# An antibody Fv against a Verrucomicrobiota response regulator

The starting design was an antibody Fv that lay across one face of its target, a two-component system response regulator from Verrucomicrobiota, with CDR-H3 reaching into an acidic pocket.

Target sequence: MKQRLLIVDDEPQIRELLGMFLEQKGFEIYRAGTAQECLDRVKASHPDLVVLDINLAGEDGLEVLVQIKELRPITKVVMLTGMGFLEDLLKEALNKGADGYVSKVLPMDELLAAIRRILPAA

Starting Fv: VH: EVQLVESGGGVVQPGGSLRLSCAVSGFTFSGLFSHWVRQAPGKGLDWVSLIYGSTGKTYYADSVKGRFTISRDSSKNSLYLQMNSLRTEDTALYYCAKHEKIKDHFFYFNVLIWGQGTMVTVSS VL: DIQMTQSPSSLSASVGDRVTITCRASQSVEENLNWYQQKPGKAPKLLIYVAYELASGVPSRFSGSGSGTDFTLTISSLQPEDFATYYCQQNKKYGMTFGPGTKVDIK

A model of the two together, with the target as the first chain:
């Protein structure tokens, strides 16, 4: 069975771009544009991994991370960030239960590599 | 679309106190990073403090730690800086700054947007 | 905290000159370095982010390079509106710090 990924980003073009890229790599893709949509899809679809933007239309992605882990502790979460506090944000994300952390300045292959480290056997 | 307006500056004697405000408009308050940055007349930019996250975690420059307190009120969409035990070296234009999402290449990046500043003068 | 330094502290140049400003961090900030332009009486304006990417609306005569601890801002052909003070700023860690600034004056 295909591993299930939830892509959470408030920009439709980015959701579609990442979704298409990862779908071509053999994943089943779910999408959310808000914190509430993200939590609803975690409940309904039980994704194996969530790719979560830290700045979600002005909402705090680190708080959404905490809520995902409260709902389903086994769901993996990789944070995406364009924020400049990468080292301190990494510490905070790890303390809140994140499984990975990728800067948006890196190529999409770096996100894929992080996902494959966390979900081997894809 | 996002606008930051600082207020509460003025002239105060050493040892005094002031409270700066920053009204944020053009979006719903998010709990993401908000900063105070200052600039003494004729000098460079000096980061002062930040507050972030829904829990309101704070961090301060060593030069102001223990004297300044950053806070925010999400119901008023406002950021504050309480300044106590003011010294002459605290004289500066105080900017409020907040992260805004901009699009570039394949991803959005968070960069700082700035208000115009409010002047604080500490002199006898 | 990460200390930032800039060189030179000031320079005088003519319209059309190539200007180079350097910035050094006390420890690696990787590519987490921004450049700002500030004119008198105005708030700082973002020019370059992630060491080399131009902010929206910034003319192509501006460029940034570097990684780790050493960074450069270049203006390929100085224009009258480019006379200002330029700051580098690291944003790898909380307590983001600014360089002391480089003032570019008309010769």
């Amino acid at each position: 069975m295909k591993q299930r990924l939830l892509i959470v980003d408030d920009e439709p073009q980015i959701r579609e771009l990442l979704g298409m890229f990862l779908e071509q790599k053999g994943f089943e893709i779910y999408r959310a544009g808000t914190a509430q949509e993200c939590l609803d899809r975690v409940k309904a679809s039980h994704p194996d991994l969530v790719v979560l933007d830290i700045n979600l239309a002005g909402e705090d992605g680190l708080e959404v991370l905490v809520q995902i882990k409260e709902l389903r502790p086994i769901t993996k979460v990789v944070m995406l960030t364009g924020m400049g506090f990468l080292e301190d944000l990494l510490k905070e994300a790890l303390n809140k239960g994140a499984d990975g952390y990728v800067s948006k300045v890196l190529p999409m292959d770096e996100l894929l590599a992080a996902i494959r480290r966390i979900l081997p056997a894809a | 679309e996002v606008q930051l307006v600082e207020s509460g500056g003025g002239v105060v004697q050493p040892g005094g106190s002031l409270r700066l405000s920053c009204a944020v408009s053009g979006f719903t308050f998010s709990g993401l990073f908000s900063h105070w940055v200052r600039q003494a007349p004729g000098k460079g930019l000096d980061w002062v403090s930040l507050i972030y996250g829904s829990t309101g975690k704070t961090y301060y420059a060593d030069s102001v730690k223990g004297r300044f307190t950053i806070s925010r009120d999400s119901s008023k969409n406002s950021l504050y800086l309480q300044m106590n035990s003011l010294r002459t070296e605290d004289t500066a234009l105080y900017y409020c700054a907040k992260h805004e999402k901009i699009k570039d290449h394949f991803f959005y990046f968070n960069v700082l947007i700035w208000g115009q500043g409010t002047m604080v003068t500490v002199s006898s | 905290d990460i200390q930032m330094t800039q060189s030179p502290s000031s320079l005088s140049a003519s319209v059309g000159d190539r200007v180079t400003i350097t910035c050094r961090a006390s420890q690696s900030v990787e590519e987490n370095l921004n450049w700002y332009q500030q004119k008198p009486g105005k708030a700082p304006k973002l020019l370059i982010y992630v060491a080399y990417e131009l902010a929206s609306g910034v003319p192509s005569r501006f460029s940034g390079s570097g990684s780790g601890t050493d960074f450069t801002l270049t203006i390929s052909s100085l224009q009258p509106e480019d006379f200002a003070t330029y700051y580098c700023q690291q944003n790898k860690k909380y307590g983001m710090t600014f360089g002391p600034g480089t003032k570019v004056d008309i010769k």

All structures and binding outcomes here were computed, not measured. Heavy- and light-chain residues carry the prefixes H: and L:, target residues have none, and numbering is sequential along each chain.

H:K101 formed salt bridges with D9, D10 and D53, while the aromatic stretch from H:F106 to H:F109 covered I14, L17, L18 and V105. H:F33, H:H35, H:H99, L:Y94 and L:M96 surrounded F85, and CDR-L3 hydrogen-bonded to the backbone from F85 to D88.

## The acidic patches at D60, E92 and E87

The first mutant combined L to S at position H:32, S to R at H:54 and K to Y at H:103, and its predicted affinity was lower. H:L32 had rested against N55 and D60, H:S54 had grazed D60 and E63, and H:K103 had hydrogen-bonded to Q13. The mutant could not be placed reliably, leaving the cause open.

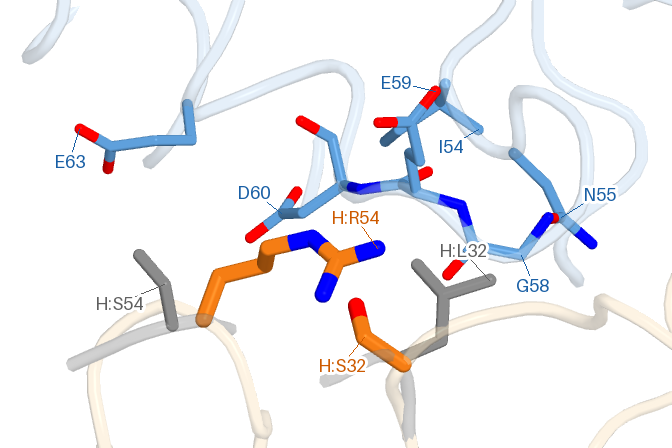
S to R at H:54 and L to S at H:32, overlaid on the earlier pose near N55, D60 and E63, with old side chains gray, new ones orange and target residues blue. In every panel, a dashed line is a polar contact in that particular model; the discussion ignores those that don't recur across predictions.

With Y to R at position H:52, the binder likely ranked above the starting design, and it became the running best. The tyrosine had hydrogen-bonded to E92; the arginine formed salt bridges with both D60 and E92, and H:S54 gained a hydrogen bond to D60. Bridging these carboxylates apparently outweighed the nearby positive charge of K96 and the loss of H:K57's salt bridge to E92.

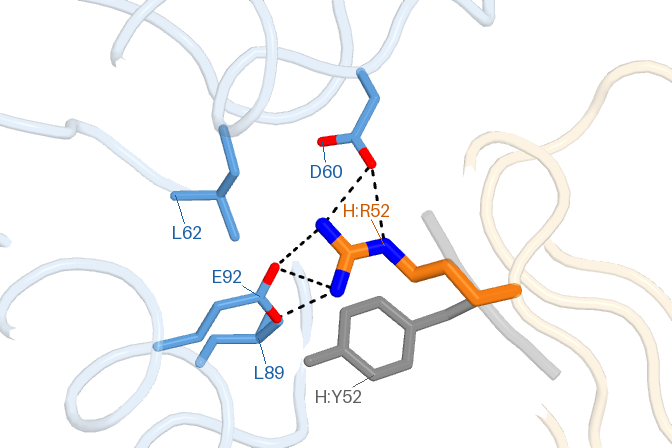
Y to R at H:52, with D60, L89 and E92.

For the mutant carrying Y to D at position L:52, K to G at L:92 and K to L at L:93, predicted association was strongly disfavored. L:Y52 had only brushed V105, but both lysines had lain against E87, with L:K92 bonding to the target backbone. No dependable pose emerged; a flexible glycine may have loosened that backbone pairing.

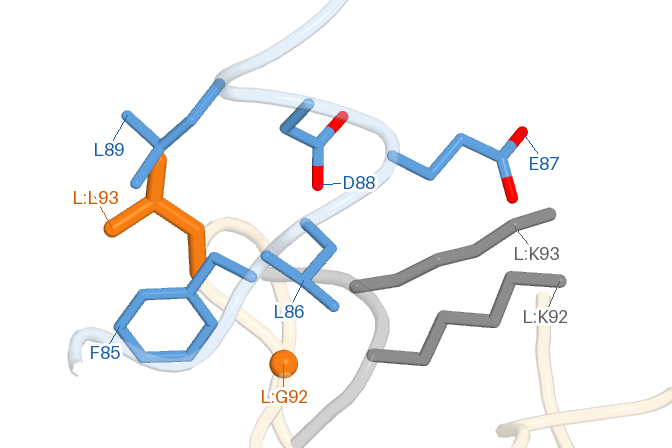
K to G at L:92 and K to L at L:93, overlaid on the earlier pose beside L86, E87 and D88.

## The loops around G82 and F85

After S to R at position H:30, F to L at H:107 and F to Y at H:109, predicted affinity was higher, and all three were carried forward. The arginine settled against G58. The leucine kept the contact with I14, reached L18 and bonded through its backbone to K104. The tyrosine stayed on G82 and V105, adding a hydrogen bond to the G84 backbone. No single mutation could be credited.

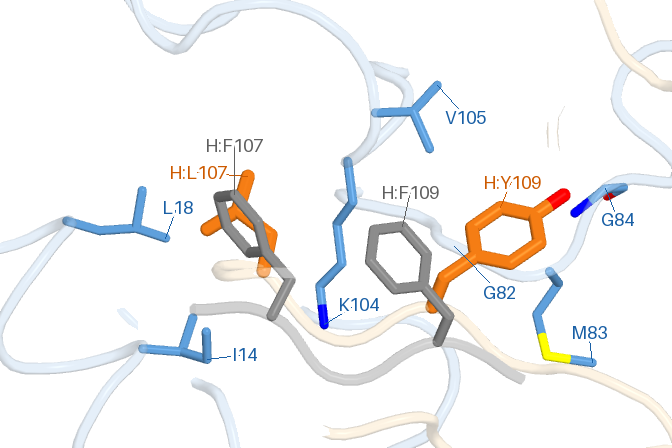
F to L at H:107 and F to Y at H:109, with I14, L18, G84, K104 and V105.

With G to N at position H:31, F to H at H:33 and N to F at L:32, the binder likely ranked far below the running best and had no trustworthy pose. H:G31 and L:N32 had made little or no contact, whereas H:F33 had covered M83, F85 and L89. A polar histidine plausibly suited that greasy patch poorly.

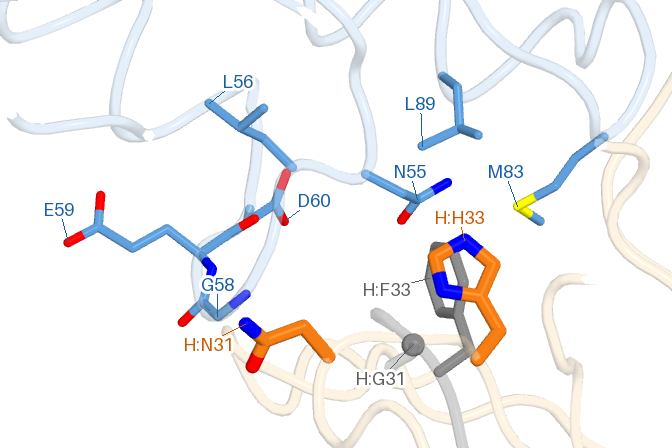
F to H at H:33 and G to N at H:31, near N55, D60, M83 and L89.

For R to H at position H:30, H to K at H:99 and Y to H at L:94, modelled association was strongly disfavored. H:R30 had touched G58, and H:H99 and L:Y94 had both flanked F85. The new pose was uncertain, but burying a lysine charge beside F85 and shrinking a neighboring ring could both have been costly.

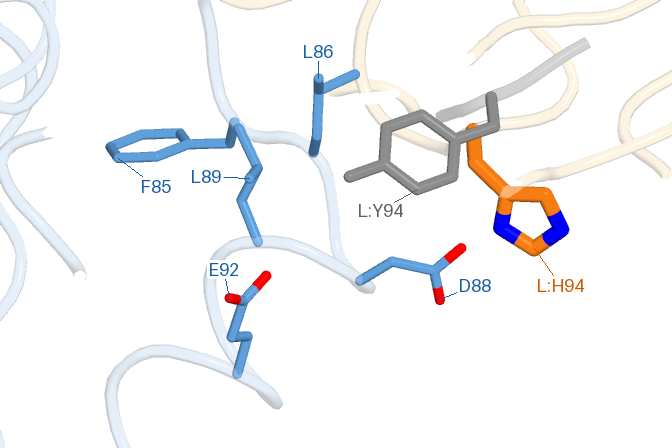
Y to H at L:94, with F85, D88 and L89.

After F to N at position H:106, Y to V at H:109 and N to M at H:110, predicted affinity was much lower. The asparagine scarcely reached L17, and the valine largely withdrew from G82 and V105. The methionine kept the main-chain bond to G82 but could not reproduce the amide's hydrogen bonds to N55 and G82. Any of these losses may have contributed.

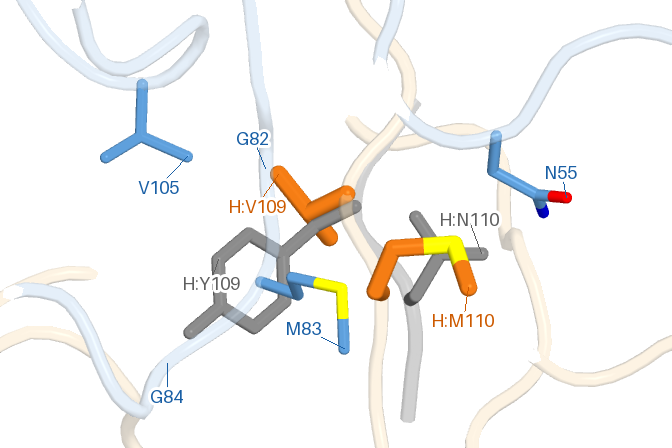
N to M at H:110 and Y to V at H:109, with N55, G82, M83 and V105.

With N to L at position L:91, the binder likely ranked below the running best. The asparagine had lain against F85 and paired with its backbone; the leucine did neither and merely skimmed L86. Its branched shape may have displaced the loop.

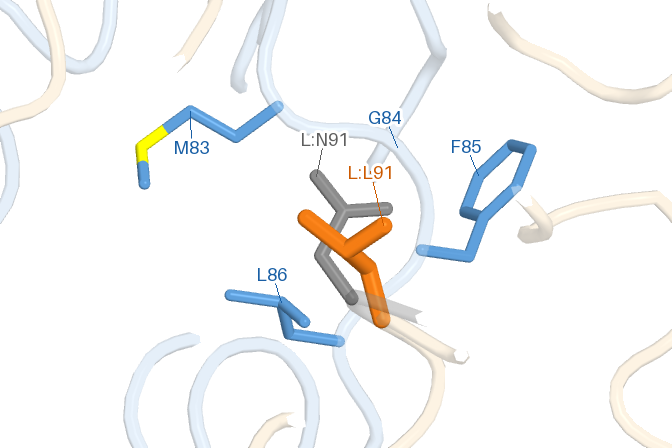
N to L at L:91, with G84, F85 and L86.

## CDR-H3 beside E11 and K104

For Y to G at position H:108, predicted association was favored, giving a new running best. The tyrosine's contacts with E11 and I14 disappeared, but the glycine backbone bonded to K104, and H:K103 gained a salt bridge with E11. Removing the ring probably let the loop resettle.

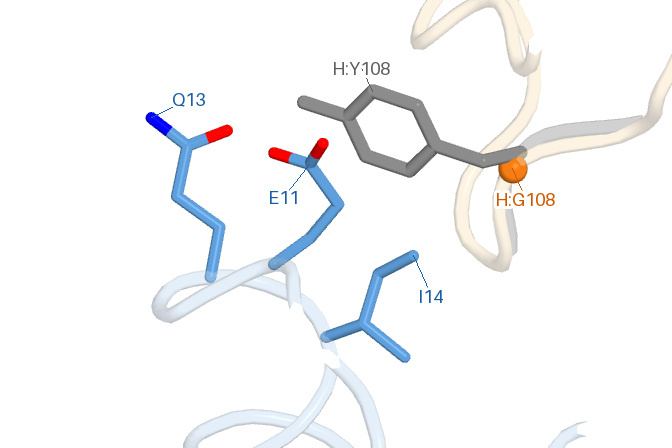
Y to G at H:108, with E11, Q13 and I14.

After R to Y at position H:52, F to A at H:106 and G to E at H:108, predicted affinity was much lower. The salt bridges from H:52 vanished, the alanine left L17 and M108, and H:108 lost its bond to K104. H:K101 also let go of D9. A glutamate so near the acidic pocket may have been unwelcome.

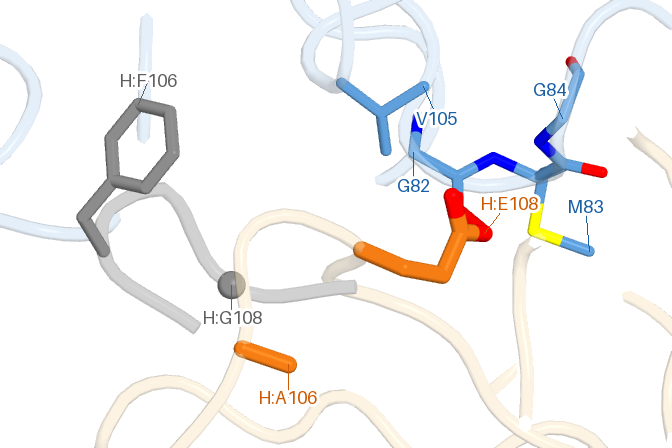
G to E at H:108 and F to A at H:106, near G82, M83 and V105, with the old binder overlaid on the new pose.

## The flanks of L86 and E92

With E to I at position L:30, the binder likely ranked alongside the running best, and the mutation was not kept. Both side chains only grazed L86, so their chemistry seemed to matter little.

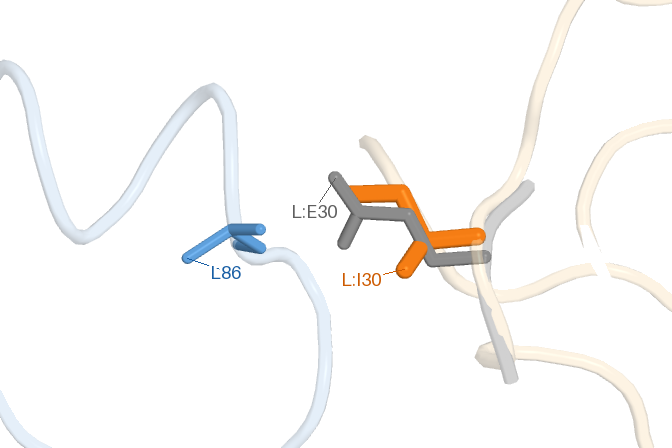
E to I at L:30, with L86.

For F to G at position H:106, N to Y at L:32 and K to L at L:92, predicted association was favored, and this mutant became the running best. The glycine gave up L17 and M108, and H:G108 lost its bond to K104. However, the tyrosine lay against G84 and L86, and the leucine added nonpolar contact with L86 and E87 while preserving the backbone pairing. Better coverage of L86 may have compensated.

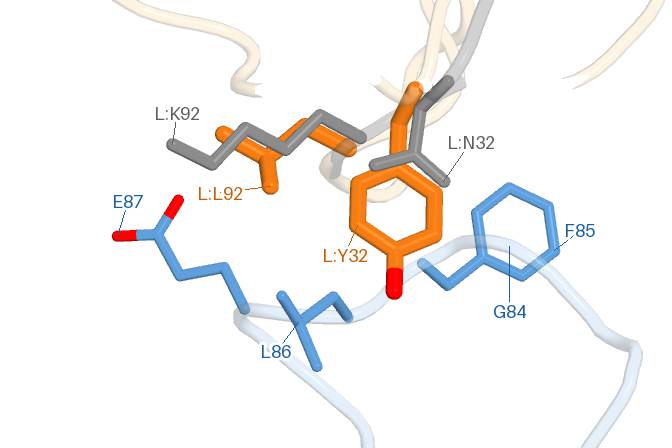
K to L at L:92 and N to Y at L:32, with G84, L86 and E87.

After R to Y at position H:52 alone, predicted affinity was lower. The tyrosine touched L89 and hydrogen-bonded to E92, but the salt bridges to D60 and E92 were gone, again suggesting that this site preferred a positive charge.

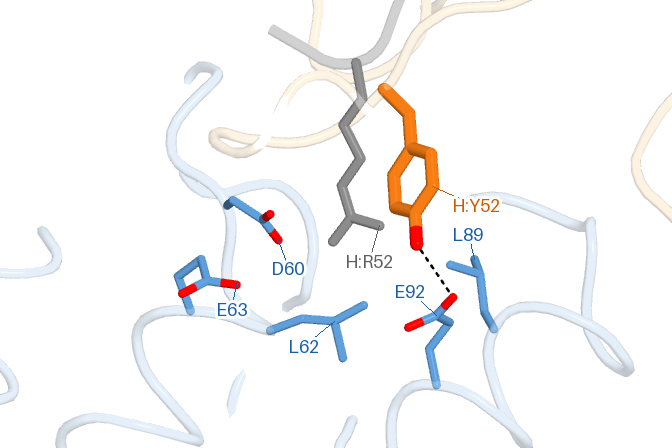
R to Y at H:52, with D60, L89 and E92.

With Y to D at position L:32, the binder likely ranked level with the running best, which stayed in place. The aspartate made only glancing contact with G84, F85 and L86, so the ring was apparently dispensable.

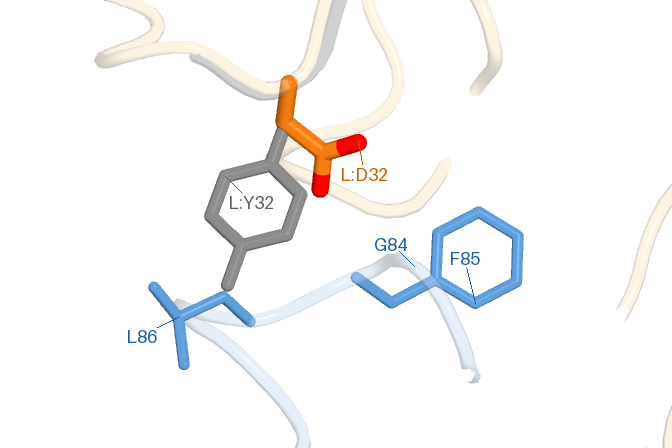
Y to D at L:32, with G84, F85 and L86.

For N to F at position L:91, predicted association was on par with the running best, and the mutation was not adopted. The phenylalanine leaned on G84 and, unlike the earlier leucine, preserved the backbone bond to F85. That bond may have mattered more than side-chain polarity, although the surrounding residues had also changed.

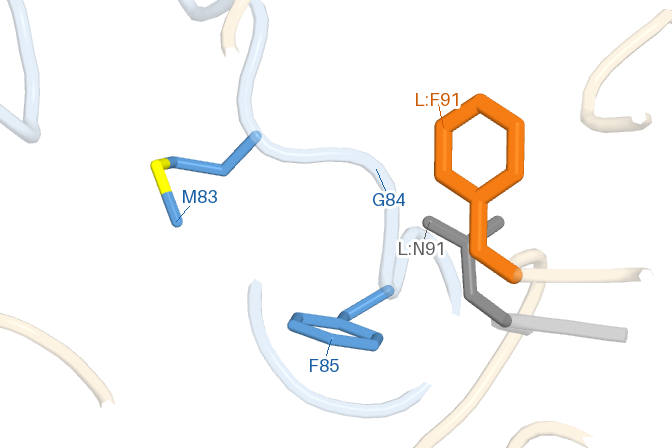
N to F at L:91, with M83, G84 and F85.

## The whole interface

The best design had R at H:30 and H:52, G at H:106 and H:108, L at H:107 and L:92, and Y at H:109 and L:32. It was predicted to bind far better than the start, with a confidently modelled interface.

Final Fv: VH: EVQLVESGGGVVQPGGSLRLSCAVSGFTFRGLFSHWVRQAPGKGLDWVSLIRGSTGKTYYADSVKGRFTISRDSSKNSLYLQMNSLRTEDTALYYCAKHEKIKDHGLGYNVLIWGQGTMVTVSS VL: DIQMTQSPSSLSASVGDRVTITCRASQSVEEYLNWYQQKPGKAPKLLIYVAYELASGVPSRFSGSGSGTDFTLTISSLQPEDFATYYCQQNLKYGMTFGPGTKVDIK

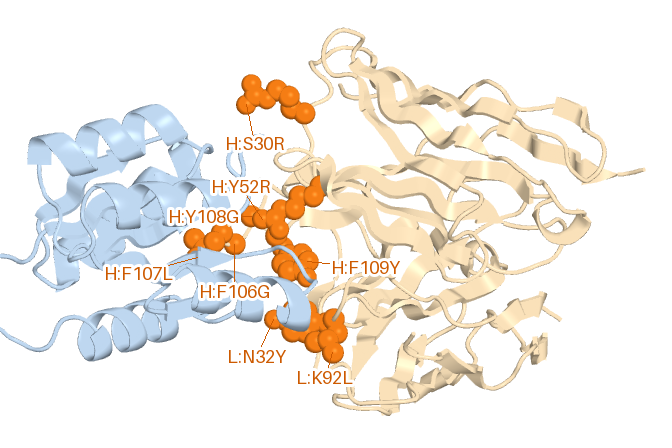
The final complex, with the target pale blue, the binder pale orange and side chains that differ from the start as orange spheres.

The predictions favored positive charge facing the target's acids, most clearly arginine at H:52 between D60 and E92. The best design also retained H:K101 in the acidic pocket, H:K103 by E11 and L:K93 by E87. Around F85 it kept the rings of H:F33, H:H99 and L:Y94, with H:Y109 and the H:N110 amide against G82, though these were only ever replaced in combination.

The predictions also favored glycine at H:108 and a CDR-L3 whose backbone paired with the F85 to D88 stretch, with leucine at L:92 fitting against L86. L:30 and L:32 tolerated quite different side chains, and H:106 needed no ring. They argued against tyrosine at H:52 and leucine at L:91 and, less certainly, against new polar or charged side chains at H:33 and H:99, or an acid at H:108.